The binder covered a mostly helical surface of a TfoX N-terminal domain-containing protein from Alphaproteobacteria, where alanines and larger hydrophobic residues lay beside charged side chains. The binder was a 125-residue nanobody, numbered sequentially rather than by an antibody scheme. All structures and binding effects here were computed, and only experiments could confirm them.

Target sequence: MDDAAIQDLFEGIGQVRTRRMFSGCGVFVGDACFALALRGELYLKVDAASEALFRAAGSTPFTYSRQGREVSLAFWRLPDEALDEPDAAARWGRIALDAARRAKAAKHKPARRPAGRVSAGRASRR

Starting nanobody: QVQLVESGGGVVQPGRSLRLSCAASGSIFSILLMGWYRQAPGKQRELVASILSLGGKTNYADSVKGRFTISRDNSKNTMYLQMNSLKPEDTAVYYCYAYAEVRVRPGGYKANQYWGQGTQVTVSS

Co-folded model of the target and the binder:
């Protein structure tokens, strides 16, 4: 997927930037990488807060093999509906951007991983 | 902020029905996903049912398909879980869940997950 197509898809978010990365291409707003273009597909940043939403939409994480182990990234396949409608693409992109910003903020504190299991009980930290 | 308040839990005999309600309130811009999770003693919390705002897609745990129905009242930011033909294995604390966008200052919104406090459902003879 080329840079023009990525910008067109996420037009509703505003200006995004792409940057070549070893495995493909990262998609940024400011310094927040909210999407990856890998193997001709687009993957959105997901964290514990948004995982249930992506799962409900039928999305799955990007997964690859490393030293015989399966490794999953915190980037999940763009839901199919986002490819057909610009408003949907912008909405999913904003969700991913929020997750990317939460992940950056978490680097100044211990990582919070209320797993996609949503088994963490109360959202009690507030 | 978003508050989720469950109601409708209780103690019932097997084969009976209950209807759970979850009212969402606060500075809500939109609700993207609502659902019910449950947690039985000594078990992990599990998804029971969810309803996605985009397209209205519903998902159910296999153990409740055909017995439970999730629905929304769009005008009230309220969702329901109709639980028919209840079994002892349905005994759990049921939690309302939402992924929602809230308005924040300045001039934007953020999306996050929110949980209710839970309501006990007990199915016993």
């Amino acid at each position: 997927m080329d840079d023009a197509a990525i910008q067109d898809l996420f037009e509703g978010i505003g200006q995004v930037r792409t940057r070549r990365m070893f495995s493909g291409c990262g998609v940024f707003v400011g310094d927040a990488c909210f999407a990856l273009a890998l193997r001709g597909e687009l993957y959105l940043k997901v964290d514990a807060a948004s995982e249930a939403l992506f799962r409900a939409a039928g999305s799955t994480p990007f997964t690859y093999s490393r030293q015989g182990r399966e490794v999953s990234l915190a980037f999940w396949r763009l839901p199919d509906e986002a490819l057909d409608e610009p408003d949907a693409a912008a909405r999913w992109g904003r969700i991913a951007l929020d997750a990317a910003r939460r992940a950056k903020a978490a680097k100044h504190k211990p990582a919070r991983r209320p797993a996609g299991r949503v088994s963490a009980g109360r959202a009690s930290r507030r | 902020q978003v508050q989720l308040v469950e109601s409708g839990g209780g103690v019932v005999q097997p084969g009976r029905s209950l209807r759970l309600s979850c009212a969402a309130s606060g500075s809500i811009f939109s609700i993207l996903l609502m659902g019910w999770y449950r947690q039985a003693p000594g078990k992990q919390r599990e998804l029971v049912a969810s309803i996605l705002s985009l397209g209205g897609k519903t998902n159910y745990a296999d153990s409740v398909k055909g017995r439970f129905t999730i629905s929304r009242d769009n005008s009230k930011n309220t969702m329901y879980l109709q639980m028919n033909s209840l079994k002892p294995e349905d005994t759990a604390v049921y939690y309302c869940y939402a992924y929602a966008e809230v308005r924040v200052r300045p001039g934007g919104y953020k999306a996050n997950q929110y949980w209710g406090q839970g309501t006990q459902v007990t199915v016993s003879s």

The starting nanobody, which could not be placed reliably on the target, was the first working design. Each mutant was built on the working design and compared with it.

## Mutant 1

Seemingly, p.Ala111Tyr in CDR3 raised predicted affinity greatly. The new tyrosine lay against target Arg94, Ile95 and Asp98, while its backbone hydrogen-bonded to Asp98 and Arg102. A broad ring can cover both isoleucine and the aliphatic stem of arginine, which probably anchored the loop. This became the working design.

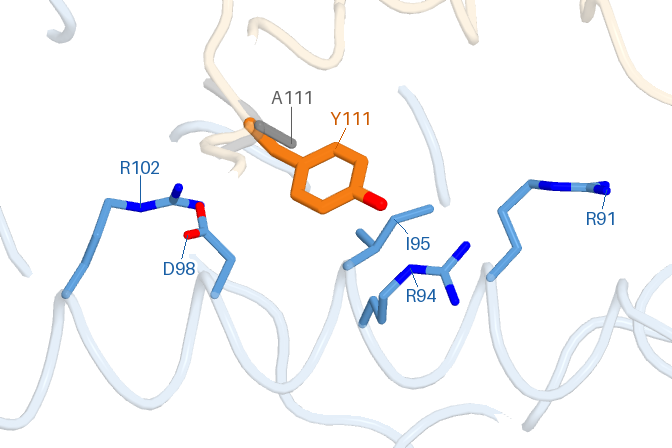
Binder p.Ala111Tyr beside target Arg94, Ile95, Asp98 and Arg102, with the old side chain gray, the new one orange and target residues blue. In every panel, a dashed line is a polar contact in that particular model; the discussion ignores those that don't recur across predictions.

## Mutant 2

The CDR3 changes p.Tyr97Val, p.Lys110Arg and p.Tyr111Asn together gave a looser predicted binder. Binder Val97 lost the tyrosine's contact with target Ala52, and binder Arg110 sat near the like-charged target Arg101. Binder Asn111 kept the backbone bonds and added a hydrogen bond to target Asp98, but left Arg94. The pose shifted, gaining contacts with target Arg94 and Arg102 elsewhere but losing some with Ala56. No single change could be blamed, and none was kept.

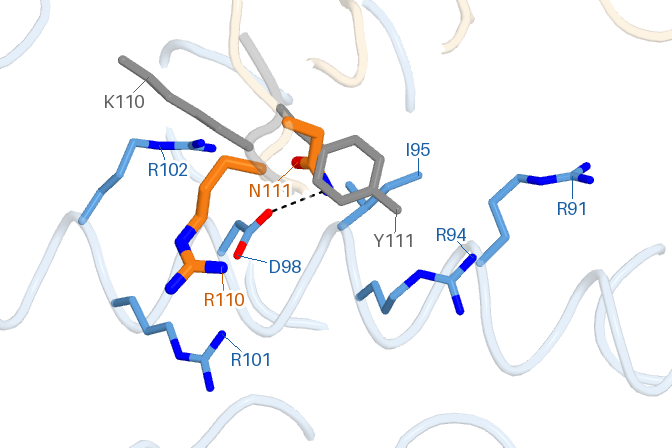
Binder p.Tyr111Asn and p.Lys110Arg near target Arg94, Ile95, Asp98 and Arg101.

## Mutant 3

By the model's reckoning, p.Leu33Thr in CDR1 with p.Tyr99Val in CDR3 made a far weaker binder, with no dependable placement. Binder Leu33 had covered target Ala52, Leu53 and Ala56. Binder Tyr99 had covered target Ala49, Ser50 and Leu53 and hydrogen-bonded to Arg102. The shorter replacements probably left this largely nonpolar patch underfilled, and both were dropped.

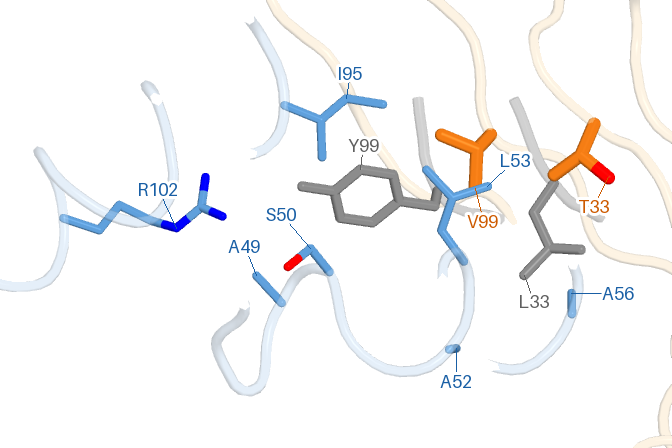
Binder p.Tyr99Val and p.Leu33Thr beside target Ala49, Ala52, Leu53 and Ala56.

## Mutant 4

With p.Leu54Gly in CDR2 and p.Tyr99Phe and p.Asn112Asp in CDR3, predicted affinity appeared far higher. Binder Phe99 gave up the hydrogen bond to target Arg102, but kept the ring's other contacts and reached Ile95. Binder Asp112 brought a complementary charge to the edge of target Arg102, and Gly54 shed only glancing contacts.

Elsewhere, binder Tyr97 gained a hydrogen bond to the target Ala49 backbone and binder Tyr111 reached target Arg91. Binder Leu32 and Leu52 lost target Ile95 and Ala57, respectively. All three changes entered the working design, their separate contributions unknown.

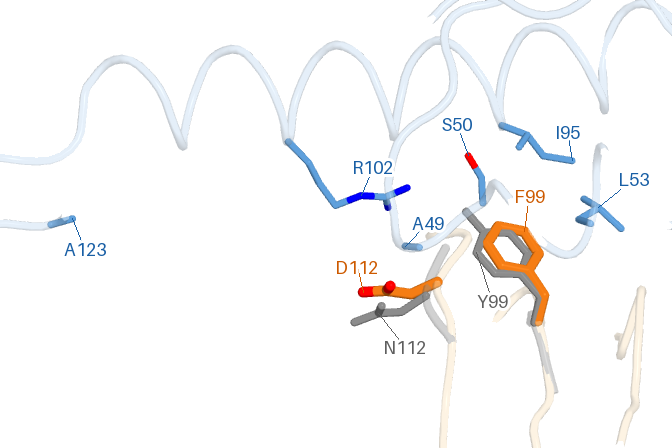
Binder p.Tyr99Phe and p.Asn112Asp near target Ala49, Leu53, Ile95 and Arg102.

## Mutant 5

The single change p.Phe99Thr produced a much looser binder in the prediction, without a trustworthy pose. The phenylalanine had spanned target Ala49, Ser50, Leu53 and Ile95, bridging two helical stretches. Threonine was presumably too short and polar to do so, and Phe99 stayed.

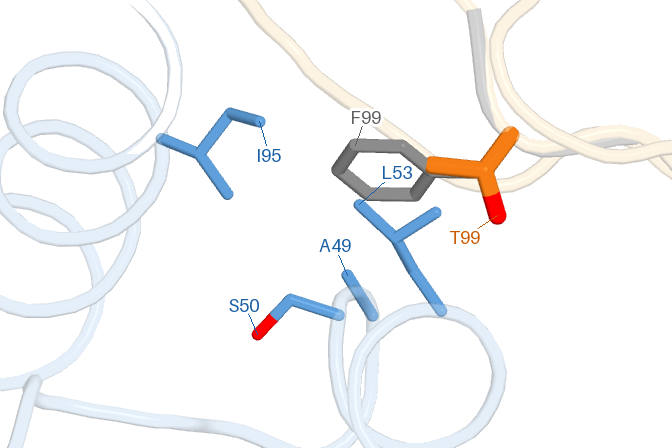
Binder p.Phe99Thr, overlaid on the earlier pose, beside target Ala49, Ser50, Leu53 and Ile95.

## Mutant 6

The model rated the CDR3 pair p.Tyr111Leu and p.Gln113Phe far weaker and could not settle its position. Binder Tyr111 had rested on target Arg91, Arg94 and Ile95, and binder Gln113 on target Ala49. Losing the tyrosine ring was a plausible cause, though the bulky phenylalanine might also have fitted poorly. Neither was retained.

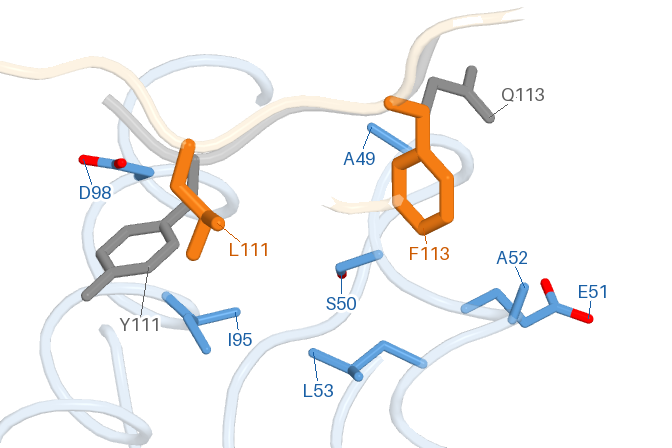
Binder p.Tyr111Leu and p.Gln113Phe, overlaid on the earlier pose, near target Ala49, Ile95 and Asp98.

## Mutant 7

After p.Lys57Thr and p.Asn59Tyr in CDR2, computed affinity seemed about the same. Binder Lys57 had grazed target Ala56, Ala57 and Gly58, whereas threonine grazed only Ala56. Binder Tyr59 lost the asparagine's faint contact with that alanine. These rim contacts apparently contributed little, and the working design stood.

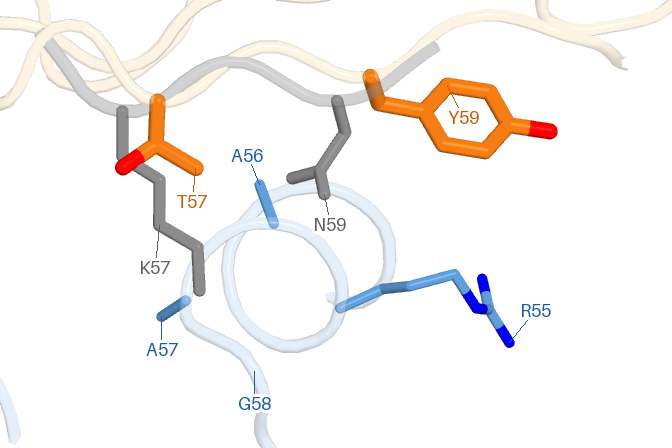
Binder p.Lys57Thr and p.Asn59Tyr near target Ala56, Ala57 and Gly58.

## Mutant 8

Evaluated alone, p.Lys110Arg gave a binder predicted to be about as tight as the working design. The pose moved, but arginine, like lysine, only brushed target Asp98. The change conserved the charge and was not adopted.

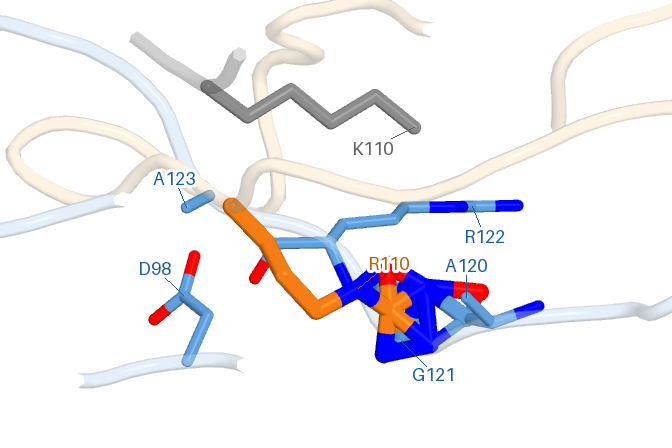
Binder p.Lys110Arg near target Asp98, Ala120 and Arg122.

## Mutant 9

According to the model, p.Tyr109Arg in CDR3 made a stronger binder. The tyrosine had leaned on target Arg94, whereas the arginine had no lasting target contact, so the contacts did not explain the gain. The change joined the working design.

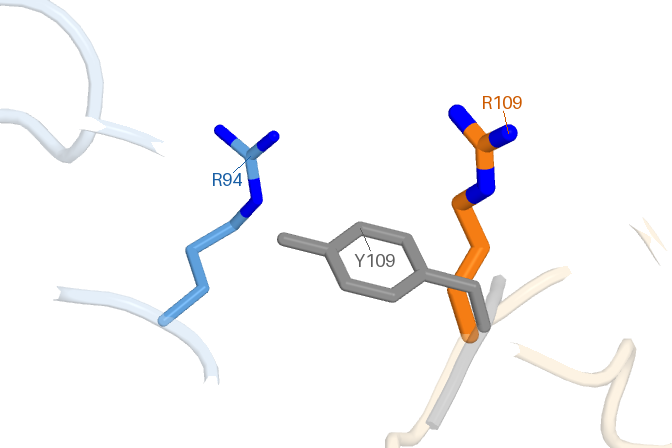
Binder p.Tyr109Arg near target Arg94.

## Mutant 10

The p.Ala100Met change in CDR3 seemingly left predicted affinity about level. Neither side chain engaged the target steadily, so the added hydrophobic bulk probably had nothing to cover. Binder Ala100 remained.

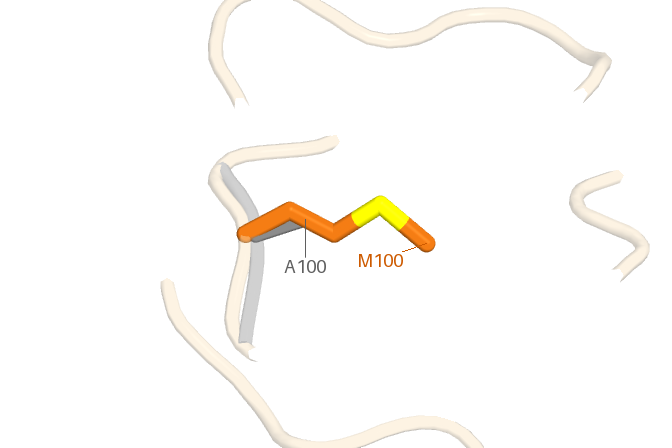
Binder p.Ala100Met, with no target residue close enough to be drawn.

## Mutant 11

Combining p.Leu32Gly in CDR1 with p.Leu52Ile and p.Lys57Asp in CDR2 gave a far looser modelled binder with no reliable placement. Binder Leu32 had contacted target Leu53 and Arg91, and binder Leu52 had covered target Ala56. Glycine removed a side chain, isoleucine moved a branch, and aspartate reversed a charge at the rim. Any of these could have contributed, and all were discarded.

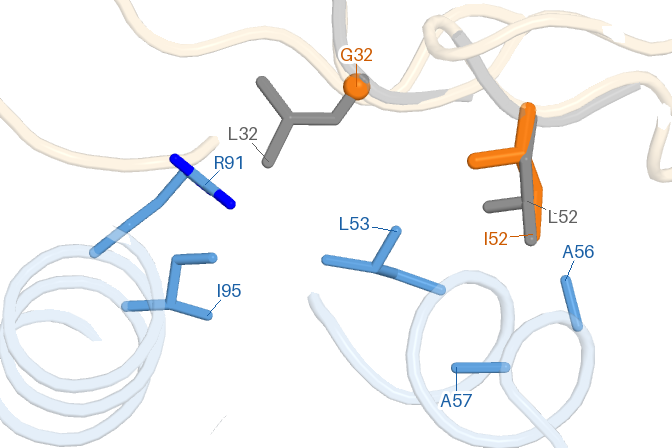
Binder p.Leu52Ile and p.Leu32Gly, overlaid on the earlier pose, near target Leu53, Ala56 and Arg91.

## Mutant 12

By the model's estimate, p.Lys57Tyr with p.Phe99His bound far more weakly. Binder His99 touched target Leu53 and hydrogen-bonded to its backbone, but lost Ala49, Ser50 and Ile95. In the shifted pose, binder Tyr57 met target Asp80 and Glu81 and hydrogen-bonded to Asp84. Contacts around target Ala56 and Ala57 were rearranged, binder Leu33 left target Ala52, and binder Tyr97 lost its hydrogen bond. The new polar contacts apparently could not replace the nonpolar packing, and neither change was kept.

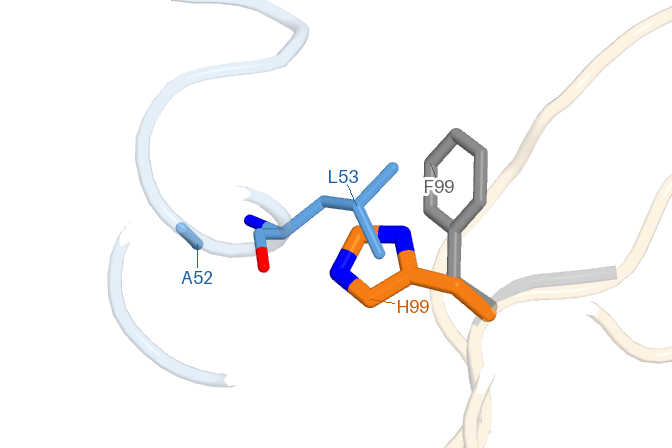
Binder p.Phe99His beside target Ala52 and Leu53, with the old binder overlaid on the new pose.

## Mutant 13

With p.Tyr111Met alone, predicted affinity appeared far lower. Methionine preserved the backbone bonds and the contacts with target Arg94 and Ile95, but did not reach Arg91. A salt bridge that binder Asp112 had by then formed with target Arg102 also disappeared. The ring probably supplied reach and rigidity that a flexible chain lacked, so Tyr111 stayed.

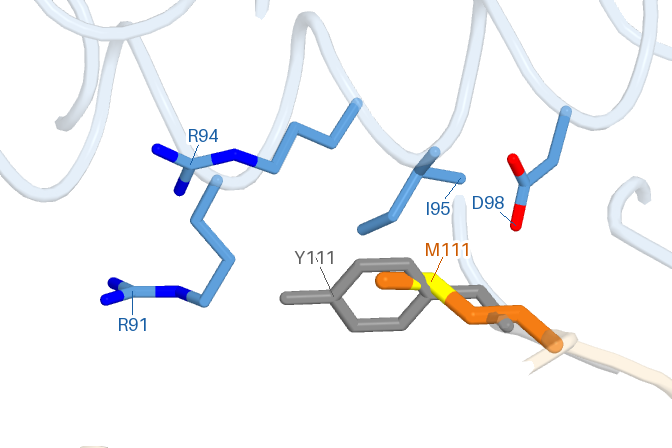
Binder p.Tyr111Met beside target Arg91, Arg94, Ile95 and Asp98.

## Mutant 14

The pair p.Leu32Gln and p.Lys110Ile yielded a tighter predicted binder. Binder Gln32 still lay against target Leu53, and now hydrogen-bonded to Arg91 where leucine had only rested against it. Binder Ile110 skimmed target Asp98 as lysine had. Glutamine's nonpolar stem and polar tip plausibly suited this mixed surface, although its effect was not isolated. Both changes were carried forward.

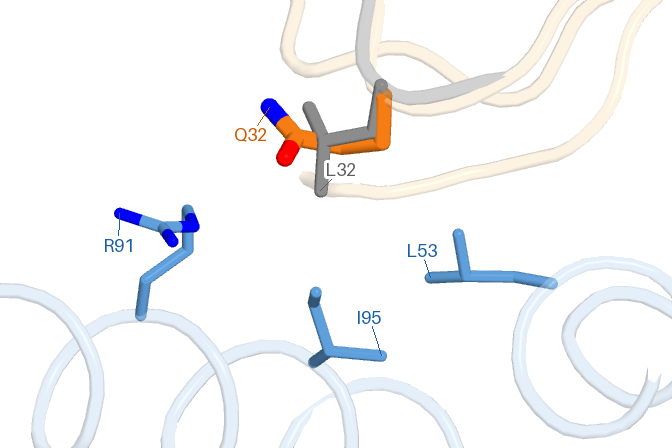
Binder p.Leu32Gln beside target Leu53, Arg91 and Ile95, with the old binder overlaid on the new pose.

## Mutant 15

The model judged p.Gln32Tyr, p.Phe99Tyr and p.Arg103Pro together far weaker, finding no dependable pose. The changes replaced the glutamine bonded to target Arg91, added a hydroxyl to the ring beside target Leu53, and put proline at a CDR3 position without steady target contact. Tyrosine had been accommodated at binder position 99 earlier, so crowding at 32 or a distorted loop could also have been responsible. None was adopted.

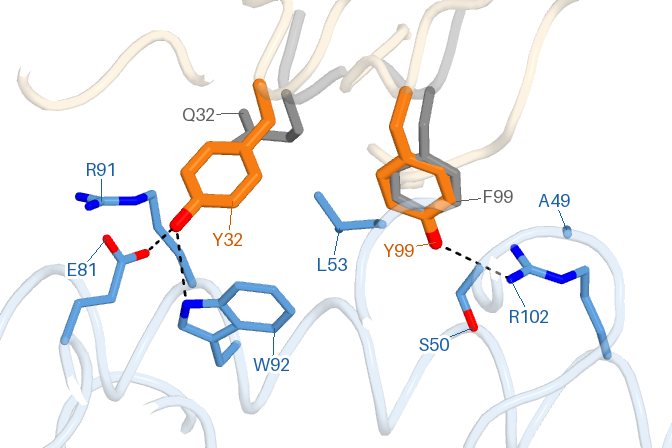
Binder p.Phe99Tyr and p.Gln32Tyr near target Ala49, Leu53, Arg91 and Arg102.

## The resulting design

Mutant 14 was the best overall, with a confidently modelled interface and far stronger predicted binding than the start. It carried p.Leu32Gln, p.Leu54Gly, p.Tyr99Phe, p.Tyr109Arg, p.Lys110Ile, p.Ala111Tyr and p.Asn112Asp.

Final nanobody: QVQLVESGGGVVQPGRSLRLSCAASGSIFSIQLMGWYRQAPGKQRELVASILSGGGKTNYADSVKGRFTISRDNSKNTMYLQMNSLKPEDTAVYYCYAFAEVRVRPGGRIYDQYWGQGTQVTVSS

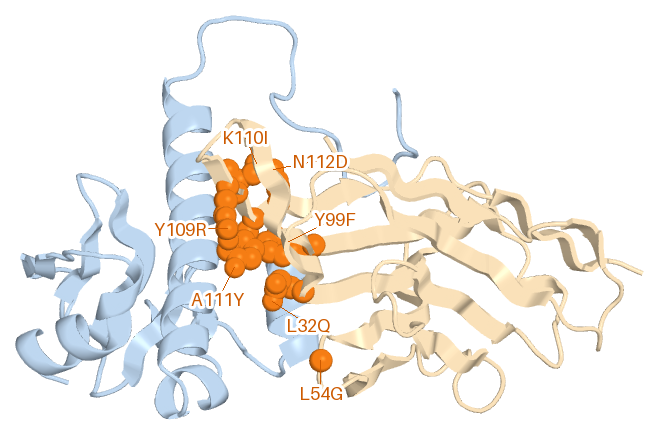
The final complex, with the target pale blue, the binder pale orange and side chains differing from the start as orange spheres.

## What the predictions favored

The predictions favored two aromatic anchors, each supported by single changes. Binder Phe99 bridged target Ala49, Leu53 and Ile95. Binder Tyr111 covered target Arg91, Arg94 and Ile95, with backbone bonds to Asp98 and Arg102.

Around these, binder Leu33, Leu52 and Tyr97 gave nonpolar cover to the target's Ala52, Leu53 and Ala56 patch, while binder Gln113 and framework Trp115 met target Ala49 and Ala120, respectively. The target's arginines took polar or acidic partners: binder Gln32 for Arg91, Glu101 for Arg94 and Asp112 for Arg102. These supporting roles were not tested singly. Arginine was preferred to tyrosine at binder position 109 for unclear reasons, and positions 100 and 110 tolerated the changes tried.

The predictions argued most clearly against a small polar residue at binder position 99 and against losing the ring at 111. Mutants that cut back the side chains at 32 or 33 also fared poorly, though always alongside other changes.